The target was PYRAB09690, an uncharacterized helix-turn-helix transcriptional regulator from Pyrococcus abyssi. Its binding site was a largely hydrophobic surface formed by a helix rich in aromatic residues and the loops beside it.

Target sequence: MTNASLDDLDRAILKLLKKDARLTIAEISNQLKKPESTVHFRIKKLQERGIIEKYTIIVGEPIKPRKLALVVLEIDMPIIEDFLERYIEYVTKTLSGFSEVLFVAKSGKEKIVALVGGESEESLLKFIEDNIESIPTLRNVMVFPISEIKKGDEIAGFLAEV

Starting design, a 67-residue minibinder: RRRRRERRRKLRAELRYQLAVLRAIVAFLRRPAKNGGGLSDQDMEEFEAEYDREAAKVRRKLAKLDQ

Co-folded model of the target and the binder:
Amino acid sequence: MTNASLDDLDRAILKLLKKDARLTIAEISNQLKKPESTVHFRIKKLQERGIIEKYTIIVGEPIKPRKLALVVLEIDMPIIEDFLERYIEYVTKTLSGFSEVLFVAKSGKEKIVALVGGESEESLLKFIEDNIESIPTLRNVMVFPISEIKKGDEIAGFLAEV
Amino acid sequence: RRRRRERRRKLRAELRYQLAVLRAIVAFLRRPAKNGGGLSDQDMEEFEAEYDREAAKVRRKLAKLDQ
């Protein structure tokens, strides 16, 4: 489906639910000045089309970590080149198992990007030293402690494991 | 003759280094999941089969150099 199939009402409903997913059909109907049956039908269609995938929560402290770091890894294995792609898959699976690792992604053929959380800068950096900087055949590791989030500050509470 | 012997020494050293790299990878991936992380049993089994195949290739090449 394309954006051409979403009209102004669909977008208005989505905007309200993005701000507060607990709004009732009646509250949305009242704010948009549309019949409740119309709002109900549109939400149902948005769900059937997968535009609304799910409802969830964003957690706060103490569940969400207080400190974050972005980590970029480069892995190189020129002597055993045929194994590199599979090795990177095993590394990403290993990292995905840590609750401290909120996000893991491949970038290109030899890079891994991760977002790591912890309760203090000290514990965060120690986790990275013990579990990430110890990965064999690292060509490079870049660690970017995040001092302040300017946009998307809900990301840690969205990704945090319970 | 001299060049042939030097090439064999360099190749043997490279193959031994490959085995050392494979061992370090195994040690890293076998790390226990006590504090999180680590491969599932299935993923570890698959990895160990791949490790065995790669190590066997290297060992066969080393054996041929000793003939």

All structures and binding outcomes here were computed, and none was measured. Residues numbered up to 67 are the binder's, and those with higher numbers are the target's.

At the start, the binder's first helix ran from target Ile79 and Ile80 across Phe83 and Tyr87 to the loop around Pro136. The binder's connecting loop made backbone hydrogen bonds with Thr94 and Gly97, and its second helix lay against Phe83, Arg86, Tyr90 and Lys93. Each mutant was built on the running best, initially this design, and compared with it.

## Mutant 1: A24I+G36S

Binder Ala24, in the first helix, rested on target Pro136, while Gly36 in the loop grazed Gly97 and Phe98. The predicted consequence of A24I+G36S was weakened binding. The mutant could not be placed reliably on the target, so there were no new contacts to explain the loss.

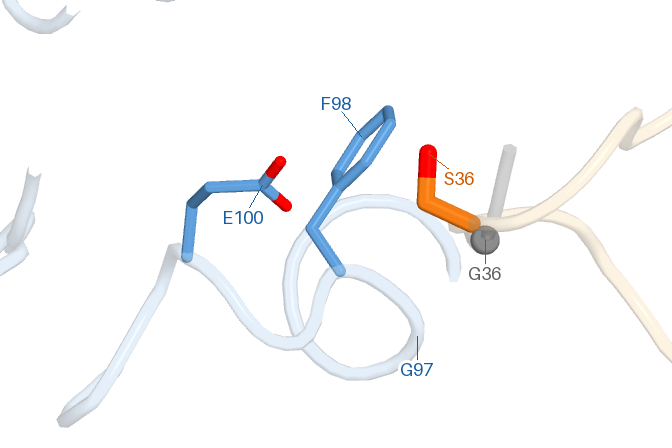
G36S beside target Gly97, Phe98 and Glu100, with the old residue in gray, the new side chain in orange and target residues in blue. Dashes in these pictures mark polar contacts in a single prediction; the discussion ignores those that don't recur across predictions.

## Mutant 2: G36Y+L39D

Both mutations fell in the binder's loop, where Gly36 skimmed target Gly97 and Phe98 and Leu39 lay against Tyr90 and Lys93. Introducing G36Y+L39D was predicted to lower binding, and no dependable binding mode emerged. Aspartate is a poor substitute for leucine against an aromatic ring, and tyrosine may have crowded the turn, so either could have been responsible.

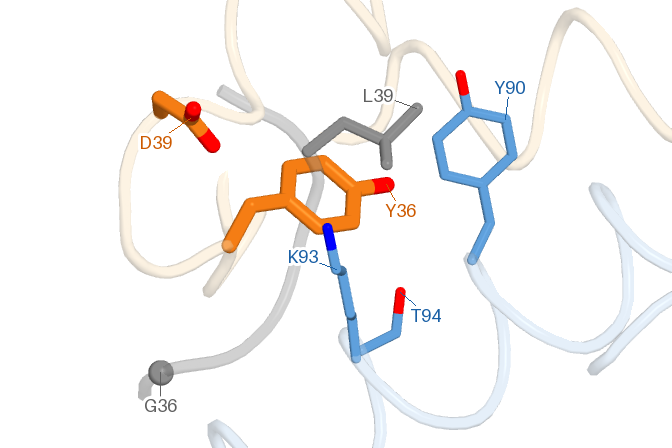
G36Y and L39D with target Tyr90, Lys93 and Thr94, the old binder overlaid on the new pose.

## Mutant 3: L22T+G37T

Binder Leu22, in the first helix, contacted target Ile80 and Phe83, and Gly37 in the loop shared a backbone hydrogen bond with Gly97. L22T+G37T was a predicted loss for binding, with the binder's position left uncertain. Threonine may have offered too little hydrophobic surface at 22, or its branched side chain may have restricted the loop at 37.

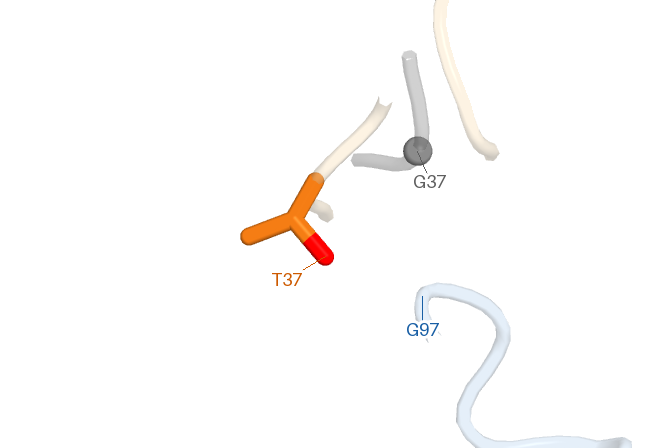
G37T near target Gly97, with the old binder superimposed on the new pose.

## Mutant 4: F28Y+E54T

Binder Phe28, in the first helix, sat among target Thr94, Ser134, Ile135 and Pro136, while Glu54 in the second helix hardly reached Ile80. The computed consequence of F28Y+E54T was strengthened binding, and this became the running best.

Tyr28 kept the ring's contacts and added a hydrogen bond to the backbone of target Asn131. Thr54 settled against Ile80 and Phe83, and binder Lys61 gained a salt bridge with Glu81. A small, uncharged side chain plausibly suited that hydrophobic patch better than glutamate, although the two mutations' contributions could not be separated.

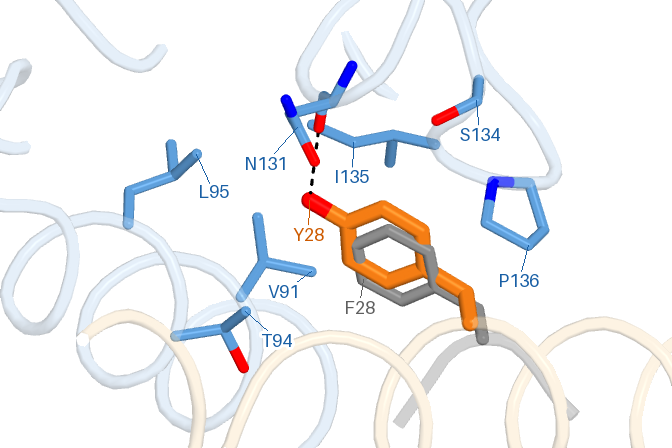
F28Y among target Thr94, Asn131, Ser134, Ile135 and Pro136.

## Mutant 5: V21W+E50Y

In the new running best, first-helix Val21 touched target Pro78 and Ile80, and second-helix Glu50 touched Phe83. Introducing V21W+E50Y lowered predicted binding.

Trp21 additionally reached Phe83, Leu84, Tyr87 and Thr137, while Tyr50 contacted Arg86 and hydrogen-bonded to the backbones of Asp82 and Phe83. However, binder Ile25 lost Pro136, Thr54 lost Ile80, and Gly37 lost its bond to Gly97. The two large rings probably made their contacts at the expense of the surrounding fit.

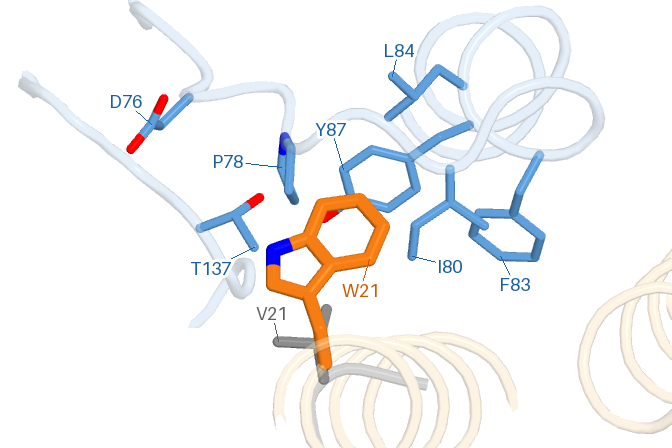
V21W with target Pro78, Ile80, Phe83, Leu84, Tyr87 and Thr137.

## Mutant 6: Y28I+R31T

Binder Tyr28 lay between target Thr94 and the Pro136 loop, and Arg31, a turn further along, hydrogen-bonded to Asn131 and the backbone of Asp130. Y28I+R31T was a large loss for predicted binding and gave no trustworthy complex. Isoleucine probably could not fill the space of a flat ring, and threonine lacked arginine's reach.

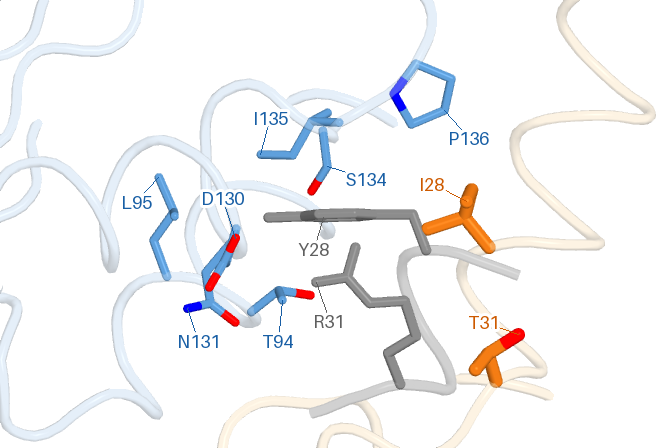
Y28I and R31T facing target Thr94, Asp130, Asn131 and Pro136.

## Mutant 7: E14L+Q18V

Earlier in the first helix, Glu14 brushed target Ile79, while Gln18 hydrogen-bonded to that residue's backbone and leaned on Ile80. The modelled consequence of E14L+Q18V was weaker binding.

Both new side chains contacted Ile79, and Val18 also met Ile80, but the hydrogen bond was gone. Binder Val21 also slipped off Ile80, and Ala24 off Pro136. The added hydrophobic contact apparently did not repay these losses.

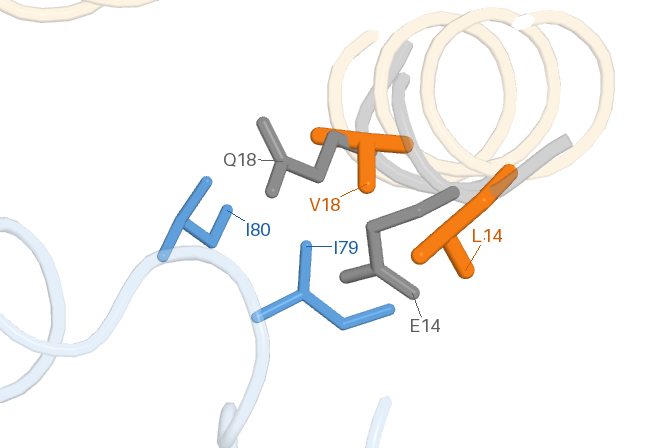
Q18V and E14L beside target Ile79 and Ile80.

## Mutant 8: R31N+K61D

Binder Arg31 bonded to target Asp130 and Asn131, and Lys61, late in the second helix, paired with Glu81. Introducing R31N+K61D was predicted to leave binding about intact.

Neither replacement kept a steady contact. The binder shifted, bringing Val21 and Ile25 onto target Met77 while giving up some other packing. Either these polar links contributed little or the shift compensated for them. The running best remained mutant 4.

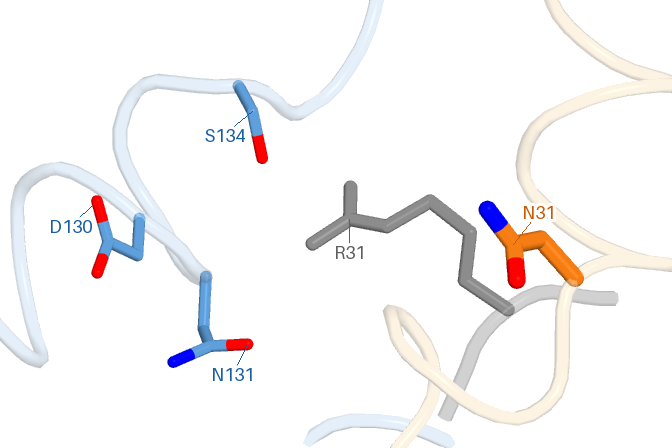
R31N near target Asp130, Asn131 and Ser134.

## Mutant 9: A24I+V58I

Binder Ala24 sat on target Pro136, and Val58 in the second helix lightly touched Ile80. A24I+V58I was a computed loss for binding.

The isoleucines made the same contacts as their predecessors, but binder Ile25 lost Pro136 and Thr54 lost Ile80. Both mutants containing A24I had now fared worse, suggesting that a small residue here let the helix approach Pro136 closely, though A24I was never tested alone.

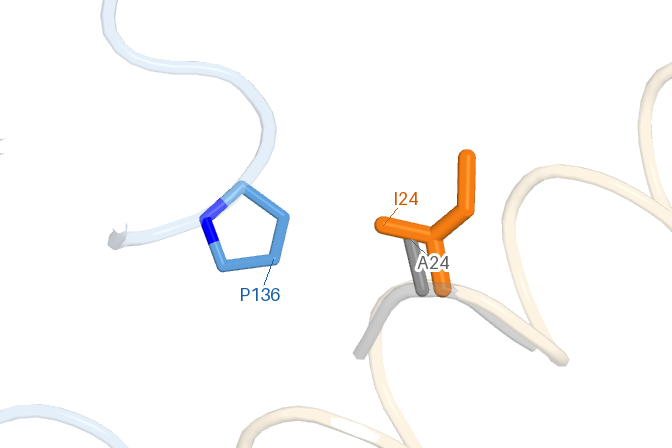
A24I against target Pro136.

## Mutant 10: Y28F+P32A

Binder Tyr28 contacted target Thr94 and the Pro136 loop and bonded to the backbone of Asn131. Pro32, late in the same helix, rested on Phe98. The predicted consequence of Y28F+P32A was stronger binding, making this the running best, now carrying P32A+E54T relative to the start.

Phe28 kept Ser134, Ile135 and Pro136 without the hydrogen bond, Ala32 only grazed Thr94 and Phe98, and binder Gly37 lost its backbone bond. These contacts did not explain the gain. Replacing proline with helix-friendly alanine may have relieved strain, and the tyrosine hydroxyl appeared dispensable.

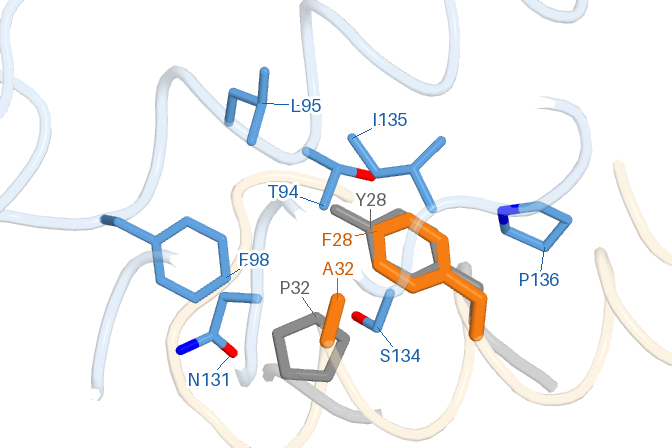
Y28F and P32A with target Thr94, Phe98, Asn131 and Pro136.

## Mutant 11: R2L+G36S

Arg2, at the binder's N-terminal end, had no lasting target contact, and Gly36 skimmed Gly97 and Phe98. Introducing R2L+G36S left predicted binding much the same, and neither mutation was kept.

Leu2 also made no steady contact. Ser36 met target Thr94 and Phe98 and hydrogen-bonded to the Thr94 backbone, but binder Gly38 and Leu39 lost their hold on Thr94. The loop seemed to have traded one attachment for another.

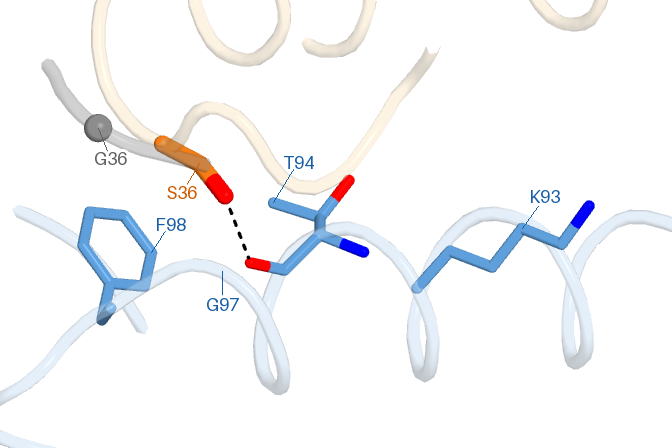
G36S with target Lys93, Thr94, Gly97 and Phe98.

## Mutant 12: L29F+G36S

Binder Leu29, in the first helix, lay against target Tyr90, with Gly36 again just reaching Gly97 and Phe98. L29F+G36S was roughly binding-neutral in the prediction and was not carried forward.

Phe29 spread across Tyr87, Tyr90 and Val91. Ser36 again bonded to Thr94 in place of Gly38, and Gly37 regained its bond to Gly97. There appeared to be room for a ring at 29, but no clear benefit.

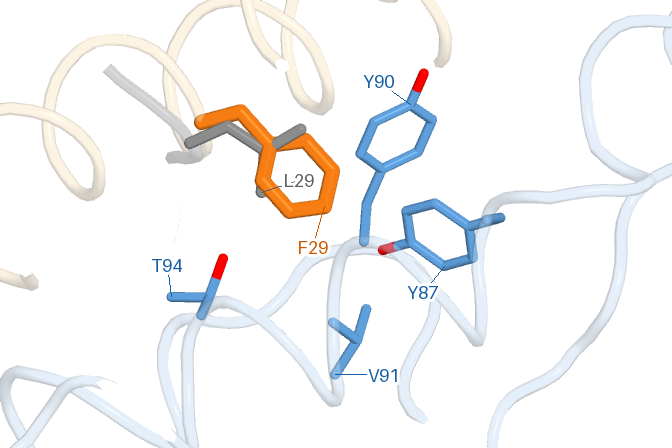
L29F among target Tyr87, Tyr90, Val91 and Thr94.

## Mutant 13: N35M+Y51M

Asn35, ending the binder's first helix, brushed target Phe98 and Asn131, and Tyr51 in the second helix brushed Phe83. The computed consequence of N35M+Y51M was essentially preserved binding, so the running best stood.

Met35 remained peripheral. Met51 engaged Phe83 while binder Leu22 and Phe47 lost it, which suggested that contact with this ring had merely been redistributed.

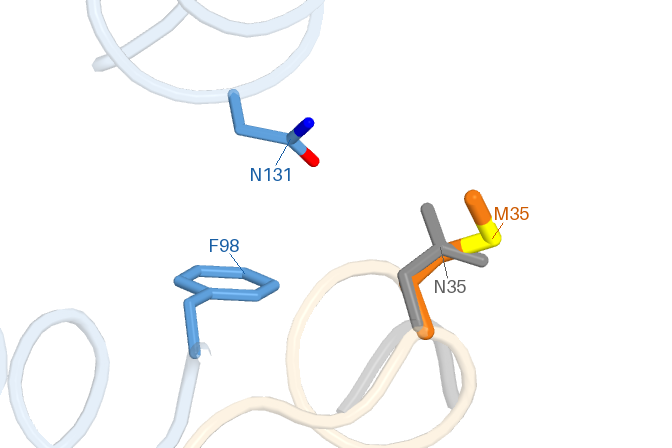
N35M near target Phe98 and Asn131.

## Mutant 14: F28L+E50H

Binder Phe28 covered target Ser134, Ile135 and Pro136. Glu50 touched Phe83, formed a salt bridge with Arg86 and hydrogen-bonded to Tyr90. Introducing F28L+E50H was predicted to lower binding sharply, and no reliable bound arrangement was found.

His50 may have contributed, but this was the second severe drop in a mutant lacking a ring at 28. The simplest inference was that this position needed an aromatic shape as well as hydrophobicity.

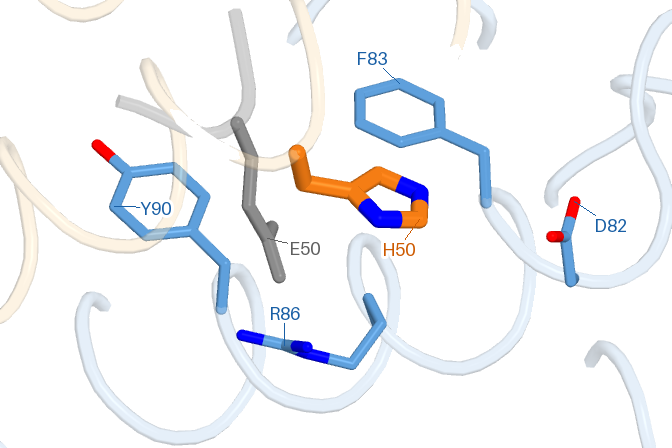
E50H with target Asp82, Phe83, Arg86 and Tyr90.

## Mutant 15: I25V+G36S

Binder Ile25, in the first helix, bridged target Tyr87 and Pro136, while Gly36 lay at the edge of Gly97 and Phe98. I25V+G36S was modelled as about binding-neutral and was not retained.

Val25 contacted Phe83 and Tyr87, and Ser36 made its familiar bond to Thr94. Binder Val21 and Leu29 gained contacts as Gln18, Leu22 and Phe28 each lost some, so repacking probably absorbed the smaller side chain.

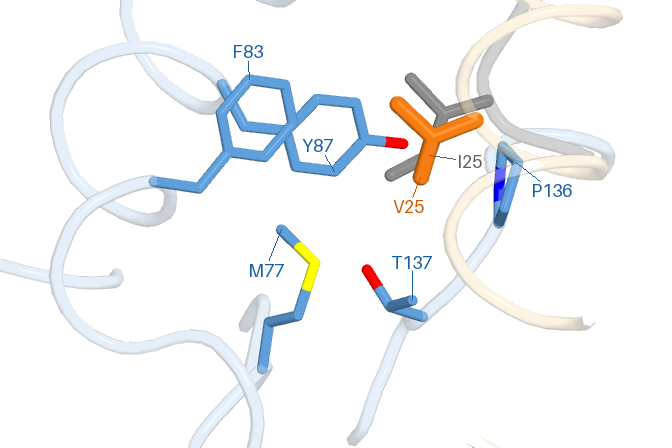
I25V among target Met77, Phe83, Tyr87 and Pro136.

## Mutant 16: N35T+E48H

Binder Asn35 made glancing contact with target Phe98 and Asn131, and Glu48 in the second helix had no steady partner on the target. The predicted consequence of N35T+E48H was weakened binding.

Thr35 gained a hydrogen bond to Asn131, and His48 stayed unengaged. Binder Phe28 lost Ser134 and Leu29 lost Tyr90, but both losses had also occurred in neutral mutants, so the contacts gave no clear explanation.

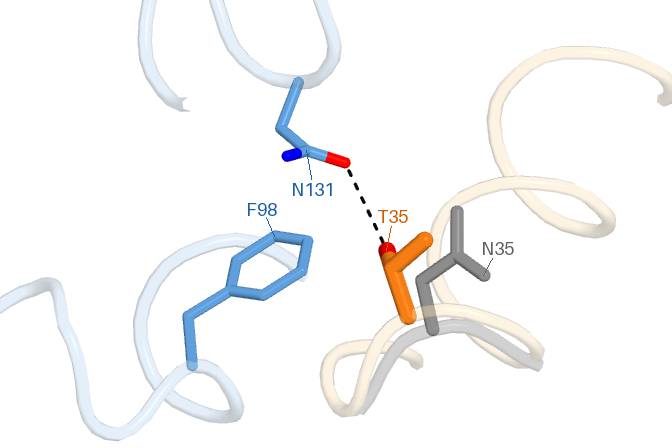
N35T beside target Phe98 and Asn131.

## Mutant 17: I25W+F47I

Binder Ile25 touched target Tyr87 and Pro136, and Phe47 in the second helix spanned Phe83 and Tyr90. Introducing I25W+F47I left computed binding about level, and the running best was unchanged.

Trp25 additionally reached Ile75, Val91 and Ile135 and hydrogen-bonded to Thr137. Ile47 kept only Tyr90, and binder Leu39 lost Tyr90 and Thr94. A gain at one position may have cancelled a loss at the other.

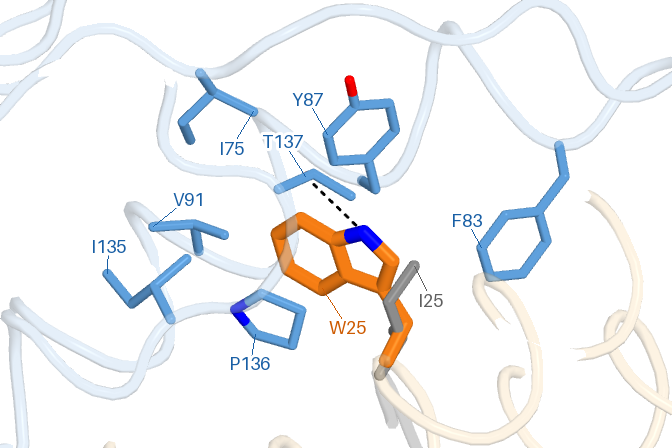
I25W with target Ile75, Tyr87, Val91, Ile135, Pro136 and Thr137.

## Mutant 18: R31H+G36S

In this running best, binder Arg31 only grazed target Asp130 and Ser134, as Gly36 did Gly97 and Phe98. R31H+G36S was a predicted loss for binding.

His31 held no steady contact, and Ser36 again took over Thr94 from Gly38 and Leu39. G36S had appeared in three neutral mutants of the same design, making histidine the likelier cause. The contacts did not show why, since Asn31 had also lost touch with the target without an evident cost.

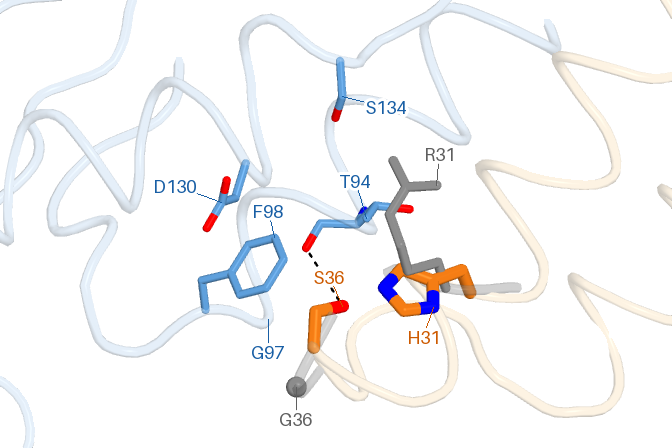
G36S and R31H with target Thr94, Gly97, Phe98, Asp130 and Ser134.

## Mutant 19: E46D+E50L

In the binder's second helix, Glu46 skimmed target Tyr90, while Glu50 touched Phe83, paired with Arg86 and hydrogen-bonded to Tyr90. The predicted consequence of E46D+E50L was slightly strengthened binding, and it became the running best.

Asp46 still only skimmed Tyr90. Leu50 lay against Phe83 and Arg86 without either polar bond, and binder Arg53 ended up near the similarly charged Arg86. Leucine may have suited the ring and the arginine's hydrocarbon stem just enough to offset those costs, but its effect was not isolated.

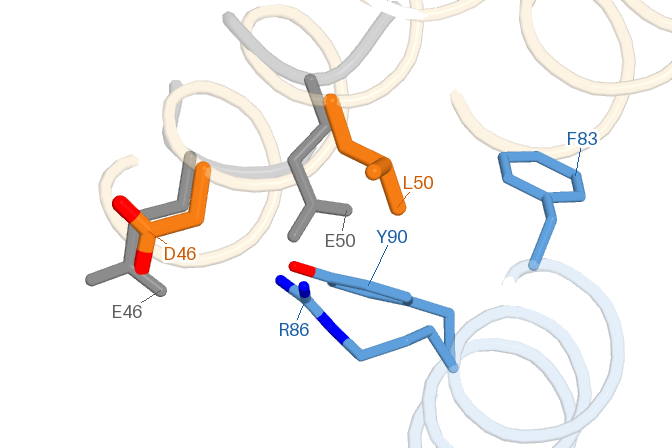
E50L and E46D beside target Phe83, Arg86 and Tyr90.

## The overall best and what the target favored

Mutant 19 was the overall best, carrying P32A+E46D+E50L+E54T. Its predicted binding was far better than that of the starting design, with moderate confidence in the modelled interface.

Final sequence: RRRRRERRRKLRAELRYQLAVLRAIVAFLRRAAKNGGGLSDQDMEDFEALYDRTAAKVRRKLAKLDQ

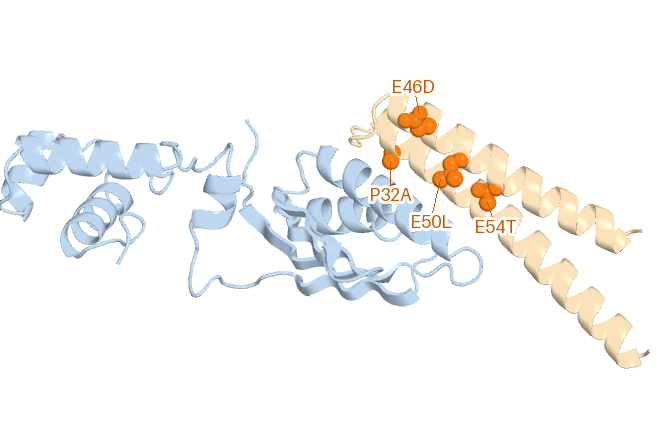
The whole final complex, with the target in pale blue, the binder in pale orange and side chains that differ from the start as orange spheres.

The predictions favored a closely fitted hydrophobic face. On the binder's first helix, that meant an aromatic ring at 28 against target Ser134, Ile135 and Pro136, a small residue at 24, and hydrophobic side chains at 22 and 25 over Phe83 and Tyr87, with 25 tolerating a range of sizes. The best design also kept Gln18 beside Ile79 and Ile80 and had alanine in place of proline at 32.

In the loop and second helix, they favored a glycine-rich turn bonded to the backbone of target Thr94, Leu39 and Phe47 on Tyr90, and Asp43 paired with Lys93. Uncharged, moderately sized side chains at 50 and 54, facing Phe83 and Ile80, both accompanied predicted gains.

The changes to avoid, by these predictions, were an aliphatic residue at 28, extra bulk at 24, large rings at 21 and 50 together, and polar replacements for Leu22 or Leu39 combined with larger residues in the turn. Because the mutations came in pairs, these preferences remained inferences. Extra contacts alone were a poor guide, as they often displaced others nearby.